Editing a helical minibinder against ribosomal RNA methyltransferase H

The site on bacterial ribosomal RNA large subunit methyltransferase H posed a problem of mixed chemistry: aromatic and aliphatic side chains, which favor burial, lay among charged and polar groups, which need water or a partner. An 85-residue minibinder had to accommodate both. Every structure and binding outcome here was computed, not measured.

Target sequence: MKLKLLAVGKIKREAFQNLADEYERRIRHFHPLEVVEIPDEKVNDRADIPKILEKEALRVEKQLKRDAYLIVLDEKGEQWSSVDLAWELGRLFQEPVSEIAFLIGGAFGIADSLKQQAKVRLSLSKLTLPHQLARVLTLEQLYRALTILKNVPYHHE

Starting binder: SDDEADHRVALAGYGVLSMANQELPDNPEAQALARELRELLRELERVKRSPDANTPAGRAERRRLRREINRVGARIVEIHEAAQQ

Predicted structure:
Amino acid sequence: MKLKLLAVGKIKREAFQNLADEYERRIRHFHPLEVVEIPDEKVNDRADIPKILEKEALRVEKQLKRDAYLIVLDEKGEQWSSVDLAWELGRLFQEPVSEIAFLIGGAFGIADSLKQQAKVRLSLSKLTLPHQLARVLTLEQLYRALTILKNVPYHHE
Amino acid sequence: SDDEADHRVALAGYGVLSMANQELPDNPEAQALARELRELLRELERVKRSPDANTPAGRAERRRLRREINRVGARIVEIHEAAQQ
């Protein structure tokens, strides 16, 4: 069972890259993690956005296993607490799936085909978050959920 | 509420299973208990999704499963603590 983060586009600012690297390292002490940057498409004409999203979707699909549990980050998705995320990861680790994949879309979002394929549409915030910050927050929340699972108290009372 | 209690107990159970998989992979007693714990967690989910989940019988079964999850989980923790000495 592997955790996978698929992100369309690159981190451009060093501060965000440093934070992403730090949380990736922390996660890897608890659980296998693969981070895959998906090439984004240049947008020359806004009328091409639907076509661009489908090209990005095809690239994402090539990086997914057939039995992947796909979670897409979508500001209109469900909001979970950190405890809810820990609960879902804990449950999924016991399921016969080869990977749990989190998808962060590019500048223009995620193709509808991928949203329909997803098992969960998850919102980090109702607020719009820039891609690089969303990526750092996703990694931080994955790390936090793993710490919650490991540190769930052994209730003696 | 029953939903809150189920959630807390299941989270603790999943945490114990994660610990058992990472730290007790070759312990036969712990792995047998882990299999039992996984089945109890799956059964709790099945009862929660059933039409009877909120009947008196369904609530009683959810409480029984929570108690068994806690008992089996505590036993795995005891094995882990003994292995650390």

Each mutant was built on and compared with the reference, the best design up to that point. Edited positions belong to the binder, and the residues they touched belong to the target.

Mutant 1. Leu17Lys+Arg38Tyr changed residues in helices 1 and 2 that both rested against the target's Gln94. For this variant, expected binding was far weaker than the reference's, and the starting design stayed. No reliable pose emerged. Disturbing both neighbors of Gln94 may have been costly, but the two effects could not be separated.

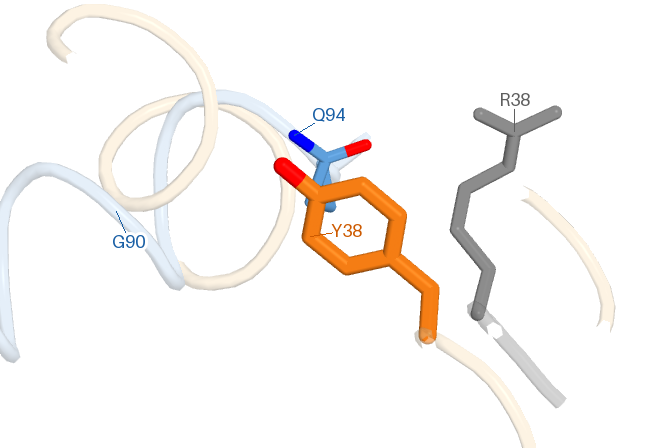
Arg38Tyr overlaid on the earlier pose near Gly90 and Gln94, with the old side chain gray, the new one orange and target residues blue. The close-ups each come from a single predicted structure, whose polar contacts are dashed; the text goes by what most predictions agree on, which may be fewer bonds.

Mutant 2. In Leu11Glu+Glu45Leu+Lys48Ser, helix 1's Leu11 had nestled against Ala86, Trp87 and Val152, while the two helix 2 residues only grazed Trp87. These edits yielded a much looser predicted binder and were dropped. The complex could not be placed with confidence. A carboxylate among nonpolar groups was the likeliest cause, since it would shed water without gaining a partner.

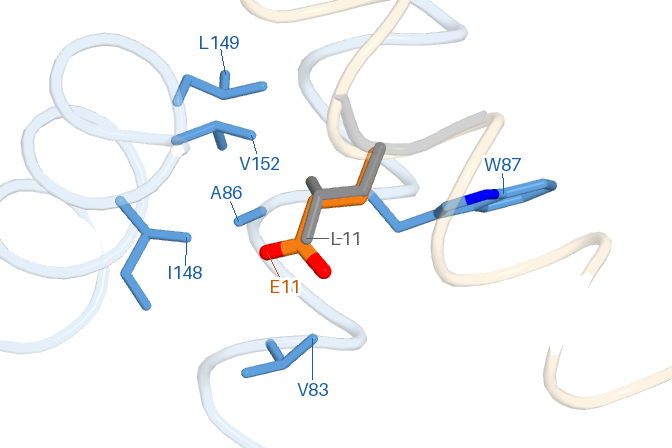
Leu11Glu overlaid on the earlier pose, with target Ala86, Trp87 and Val152.

Mutant 3. Leu11Val+Tyr14Gly+Glu81Asp altered Leu11 along with Tyr14, whose ring lay across Trp87, Gly90, Arg91 and Gln94; Glu81 in helix 3 had no lasting contact. In a word, the prediction was worse, and by a wide margin, so nothing was kept. The binding mode became uncertain. Shortening the leucine and removing the ring probably stripped away packing surface, and glycine can also destabilize a helix.

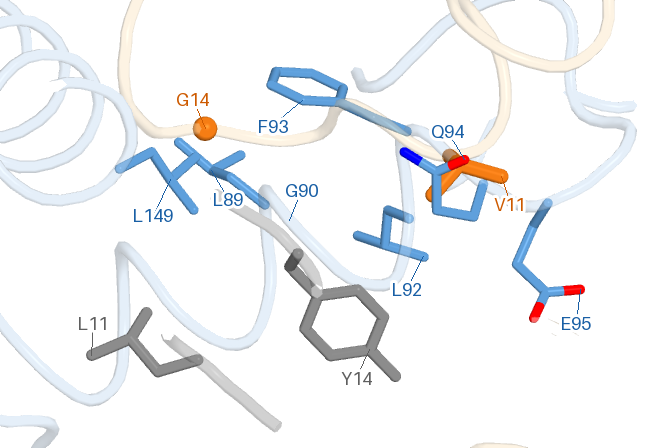
Tyr14Gly and Leu11Val overlaid on the earlier pose, near target Gly90, Phe93 and Gln94.

Mutant 4. His7Arg+Ala10Ser replaced two helix 1 residues that leaned on Trp87, with His7 also hydrogen-bonded to Asp84. As for this pair, the binder ended up binding better in the model and became the reference. Both new residues still met Trp87, and Arg7 formed a salt bridge with Asp84. Pairing a full positive charge with the carboxylate plausibly explained the gain, although neither edit was tested alone.

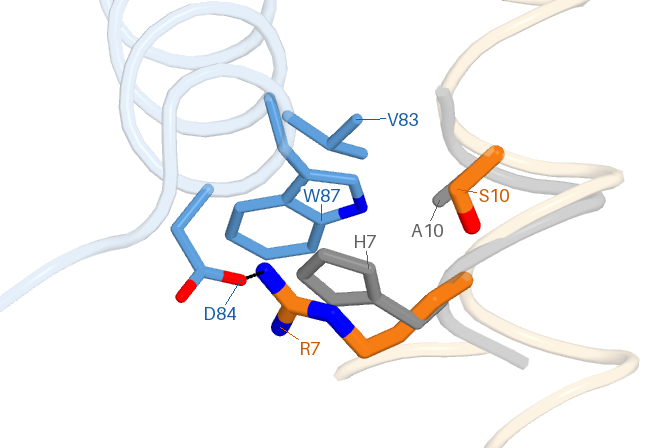
His7Arg and Ala10Ser beside target Val83, Asp84 and Trp87.

Mutant 5. Arg7Lys+Leu11Lys+Arg38Lys put lysine in place of the Asp84 partner, the leucine beside Val152, and an arginine that now hydrogen-bonded to Gln94. This binder was predicted to hold the target far less avidly than the reference and was set aside. No dependable complex resulted. Positions 7 and 38 kept their charge, so suspicion fell chiefly on a charge in Leu11's nonpolar surroundings, though losing the guanidinium groups may also have mattered.

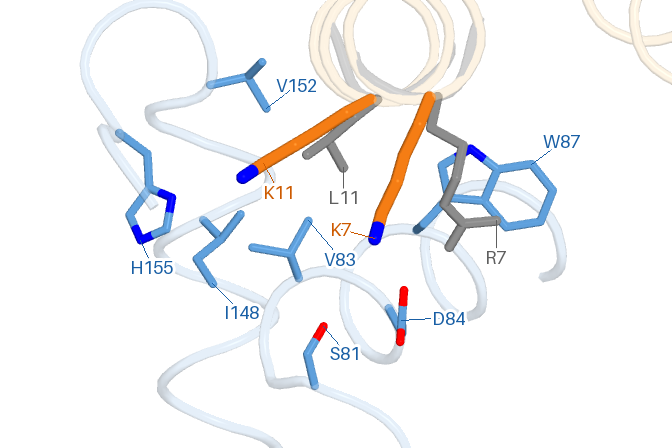
Leu11Lys and Arg7Lys overlaid on the earlier pose, with target Asp84, Trp87 and Val152.

Mutant 6. Arg8Asp+Leu17Val+Glu23Arg lay entirely in helix 1, where Arg8 had no steady partner, Leu17 touched Gln94 and Glu23 brushed Lys150. For this mutant, we expected binding well below that of the reference, which was retained. The pose was unresolved. Valine may have been too short to replace leucine, and Arg23 may have repelled Lys150.

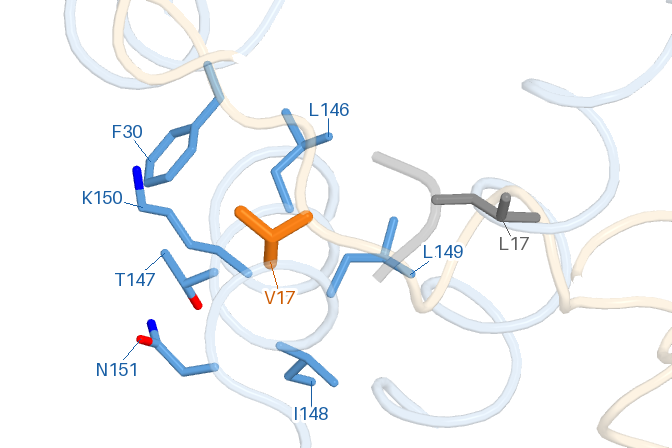
Leu17Val overlaid on the earlier pose, near target Phe30, Leu149 and Lys150.

Mutant 7. Asn21Gln+Glu45Lys changed a helix 1 amide that skimmed Gln94 and a helix 2 glutamate that now packed against Trp87. Applied to the reference, the edits gave a looser predicted binder and were discarded. Gln21 remained marginal, while Lys45 sat close to the target's Arg91. Repulsion between those positive charges was the probable cause.

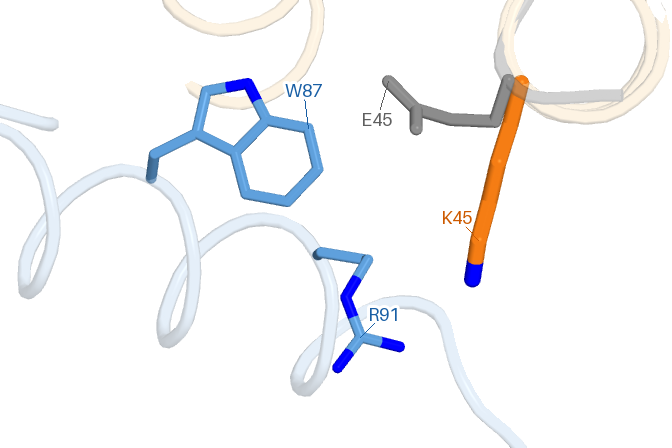
Glu45Lys beside target Trp87 and Arg91.

Mutant 8. In Ser10Leu+Glu23Asp+Arg42Ser, Ser10 had adjoined Trp87, Glu23 had lightly touched Lys150, and helix 2's Arg42 had hydrogen-bonded to the Gln94 backbone. Summed up briefly, the computed result was much worse, and the reference stood. No convincing pose was found. Leucine may have crowded Trp87 where alanine and serine had fitted, though the other edits clouded that reading.

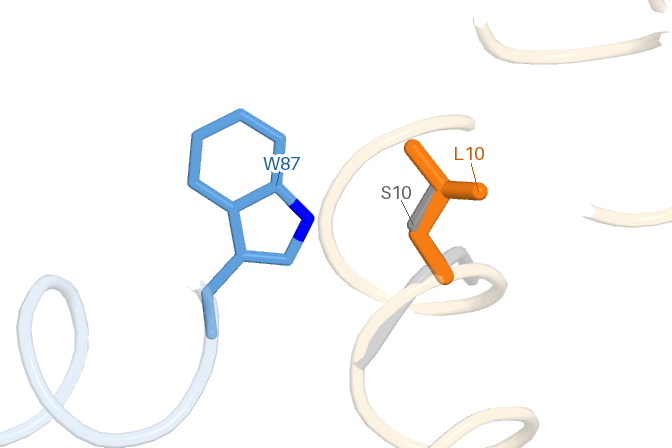
Ser10Leu beside target Trp87.

Mutant 9. Arg7Tyr+Gly15Phe+Asn21Thr replaced the arginine paired with Asp84 and two helix 1 residues in faint contact with Leu149 and Gln94, respectively. With these edits, the binder ended up far worse in predicted binding and was not pursued. Its placement was unreliable. Tyrosine could not supply a salt bridge, and a phenyl ring may not have fitted where glycine faced the target.

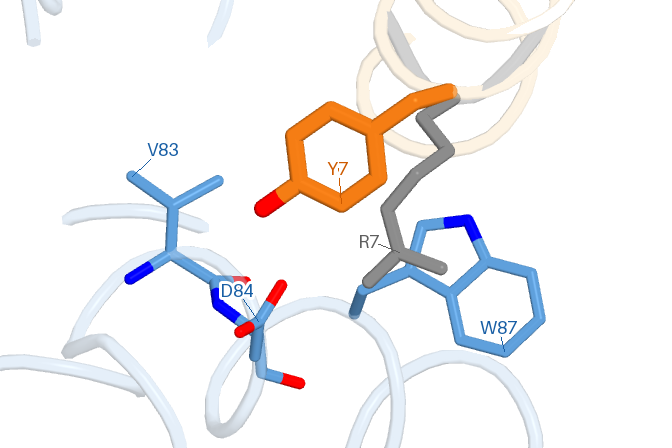
Arg7Tyr overlaid on the earlier pose, with target Val83, Asp84 and Trp87.

Mutant 10. Leu11Gln+Gly15Leu+Leu17Gly exchanged the leucine on Ala86, Trp87 and Val152, the glycine near Leu149, and the leucine on Gln94. The binder was expected to engage the target much less avidly, so the reference was unchanged. Again there was no trustworthy pose. Every replacement of Leu11, whether charged, polar or smaller, had accompanied a large loss, suggesting that both size and hydrophobicity mattered, although other edits were always present.

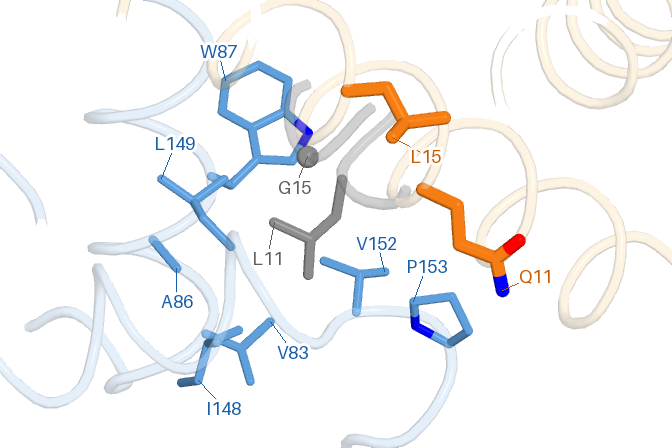
Leu11Gln and Gly15Leu overlaid on the earlier pose, with target Trp87, Leu149 and Val152.

Mutant 11. Arg8Thr+Tyr14Asp changed a residue without stable target contact and the tyrosine spanning Trp87, Gly90, Arg91 and Gln94. For this pair, expected binding fell far short of the reference's, and neither edit was kept. The complex remained ill-defined. Aspartate, like glycine earlier, lacked the broad ring, and any attraction to Arg91 apparently did not compensate.

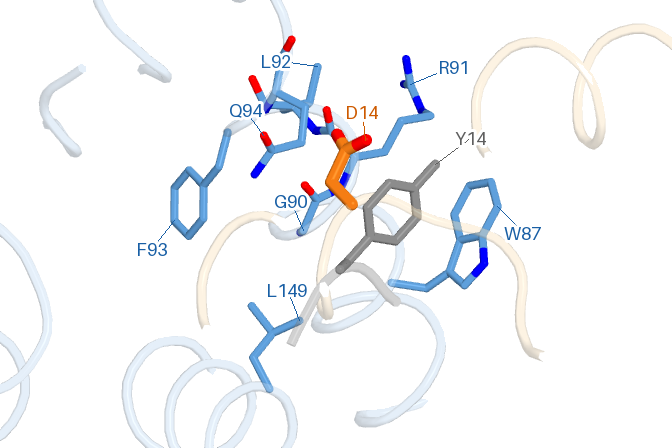
Tyr14Asp overlaid on the earlier pose, with target Trp87, Gly90, Arg91 and Gln94.

Mutant 12. In Ser18Phe+Arg42His+Asp52Gly, neither Ser18 in helix 1 nor Asp52 in a loop had a steady target contact, while Arg42 bonded to the Gln94 backbone. The edits yielded a much tighter predicted binder, which became the reference. Phe18 settled against Phe30, Phe93, Leu146, Leu149 and Lys150, and Arg7 gained a backbone hydrogen bond with Trp87. His42 and Gly52 made no lasting contact. Filling a largely hydrophobic pocket most likely drove the gain, which came despite the loss of Arg42's bond.

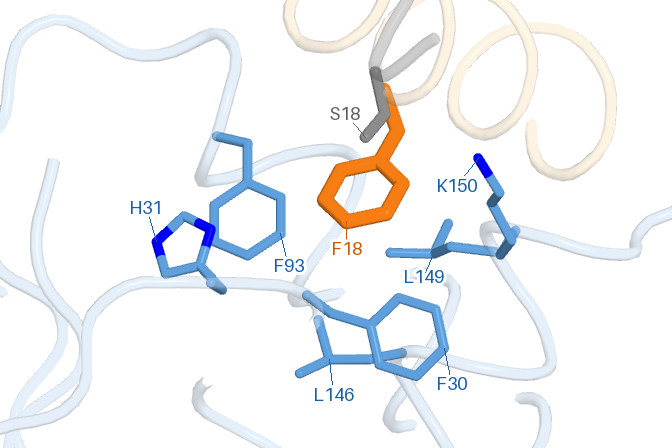
Ser18Phe among target Phe30, Phe93, Leu146, Leu149 and Lys150.

Mutant 13. Phe18Ile+Gln22Leu altered that pocket residue and a helix 1 glutamine hydrogen-bonded to the Phe30 backbone. In short, the forecast was far worse, and the reference held. No pose could be assigned confidently. Branched isoleucine probably filled the pocket poorly, while leucine's side chain could not donate the hydrogen bond.

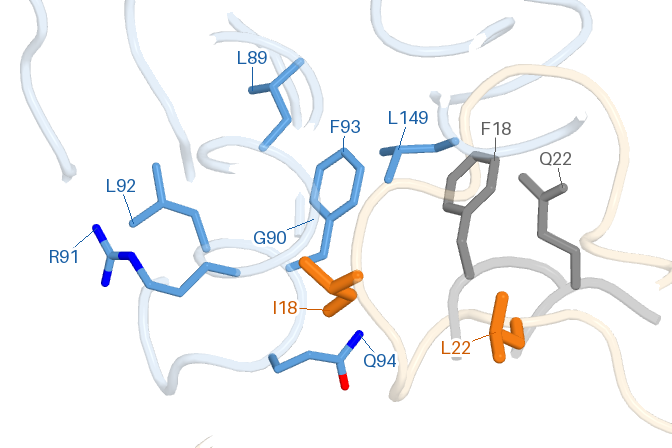
Phe18Ile and Gln22Leu overlaid on the earlier pose, near target Phe93, Gln94 and Leu149.

Mutant 14. Gly13Ala+Arg35Glu+Ala74Gln changed one residue in each helix, none in regular contact with the target. As for this set, the binder was modelled as binding about as well as before, and the edits were not adopted. Ala13 and Glu35 stayed unengaged, while Gln74 packed against and hydrogen-bonded with Tyr154 and His156. The contacts did not explain the lack of gain; perhaps the target's tail was too mobile to offer much.

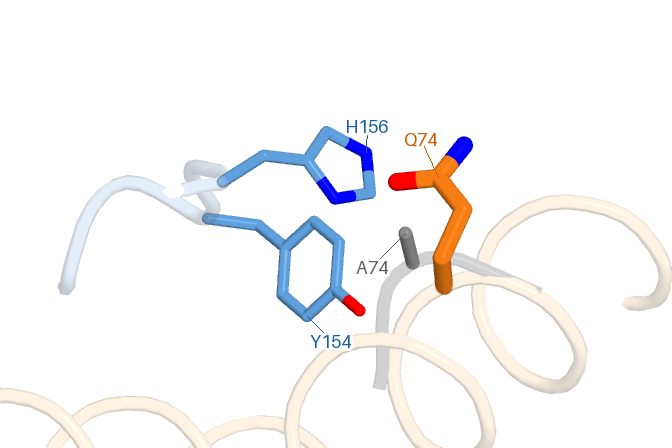
Ala74Gln beside target Tyr154 and His156.

Mutant 15. Ala12Met+Phe18Met+Gly73Arg replaced a helix 1 alanine that grazed Val152, the ring between Phe30 and Phe93, and an unengaged glycine in helix 3. This binder was predicted to bind less avidly than the reference, which stayed. Met12 and Arg73 found no steady partners. Met18 kept Phe93, Leu149 and Lys150 but lost Phe30 and Leu146, suggesting that a slender chain only partly filled the space.

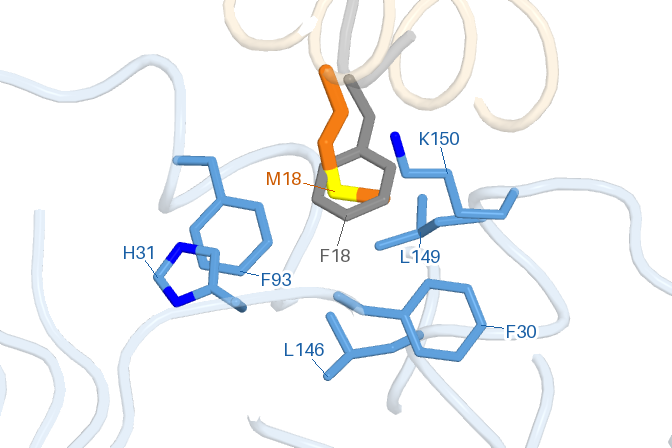
Phe18Met among target Phe30, Phe93, Leu146, Leu149 and Lys150.

The best design was mutant 12, carrying His7Arg+Ala10Ser+Ser18Phe+Arg42His+Asp52Gly. Its interface was modelled with confidence, and its predicted binding far exceeded the starting design's.

Final binder: SDDEADRRVSLAGYGVLFMANQELPDNPEAQALARELRELLHELERVKRSPGANTPAGRAERRRLRREINRVGARIVEIHEAAQQ

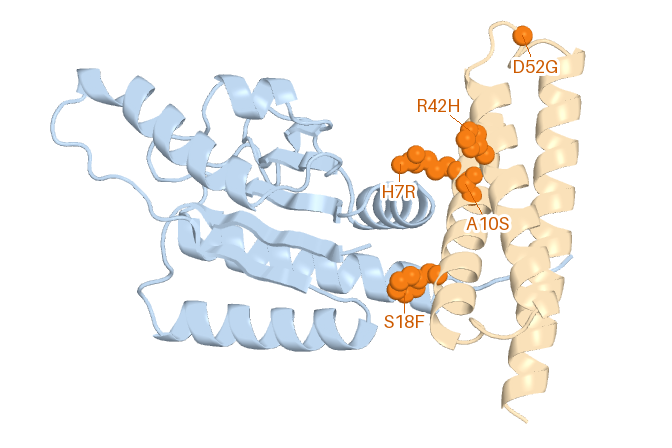
The final complex, with the target pale blue, the binder pale orange and side chains that differ from the start as orange spheres.

The predictions favored an interface carried mainly by helix 1, with the caveat that no edit was tested singly. At its center were leucine at binder position 11 against Ala86, Trp87 and Val152, tyrosine at 14 across Trp87 to Gln94, and phenylalanine at 18 in the pocket by Phe30 and Phe93. Around these, they favored arginine at 7 for Asp84, a small residue at 10, and Leu17 and Arg38 against Gln94. Binder Gln22 bonded to the Phe30 backbone, and Glu23 formed a salt bridge with Lys150. The predictions argued against polar or smaller residues at 11, losing the rings at 14 or 18, bulk at 10 or 15, and positive charge at 45 beside the target's Arg91.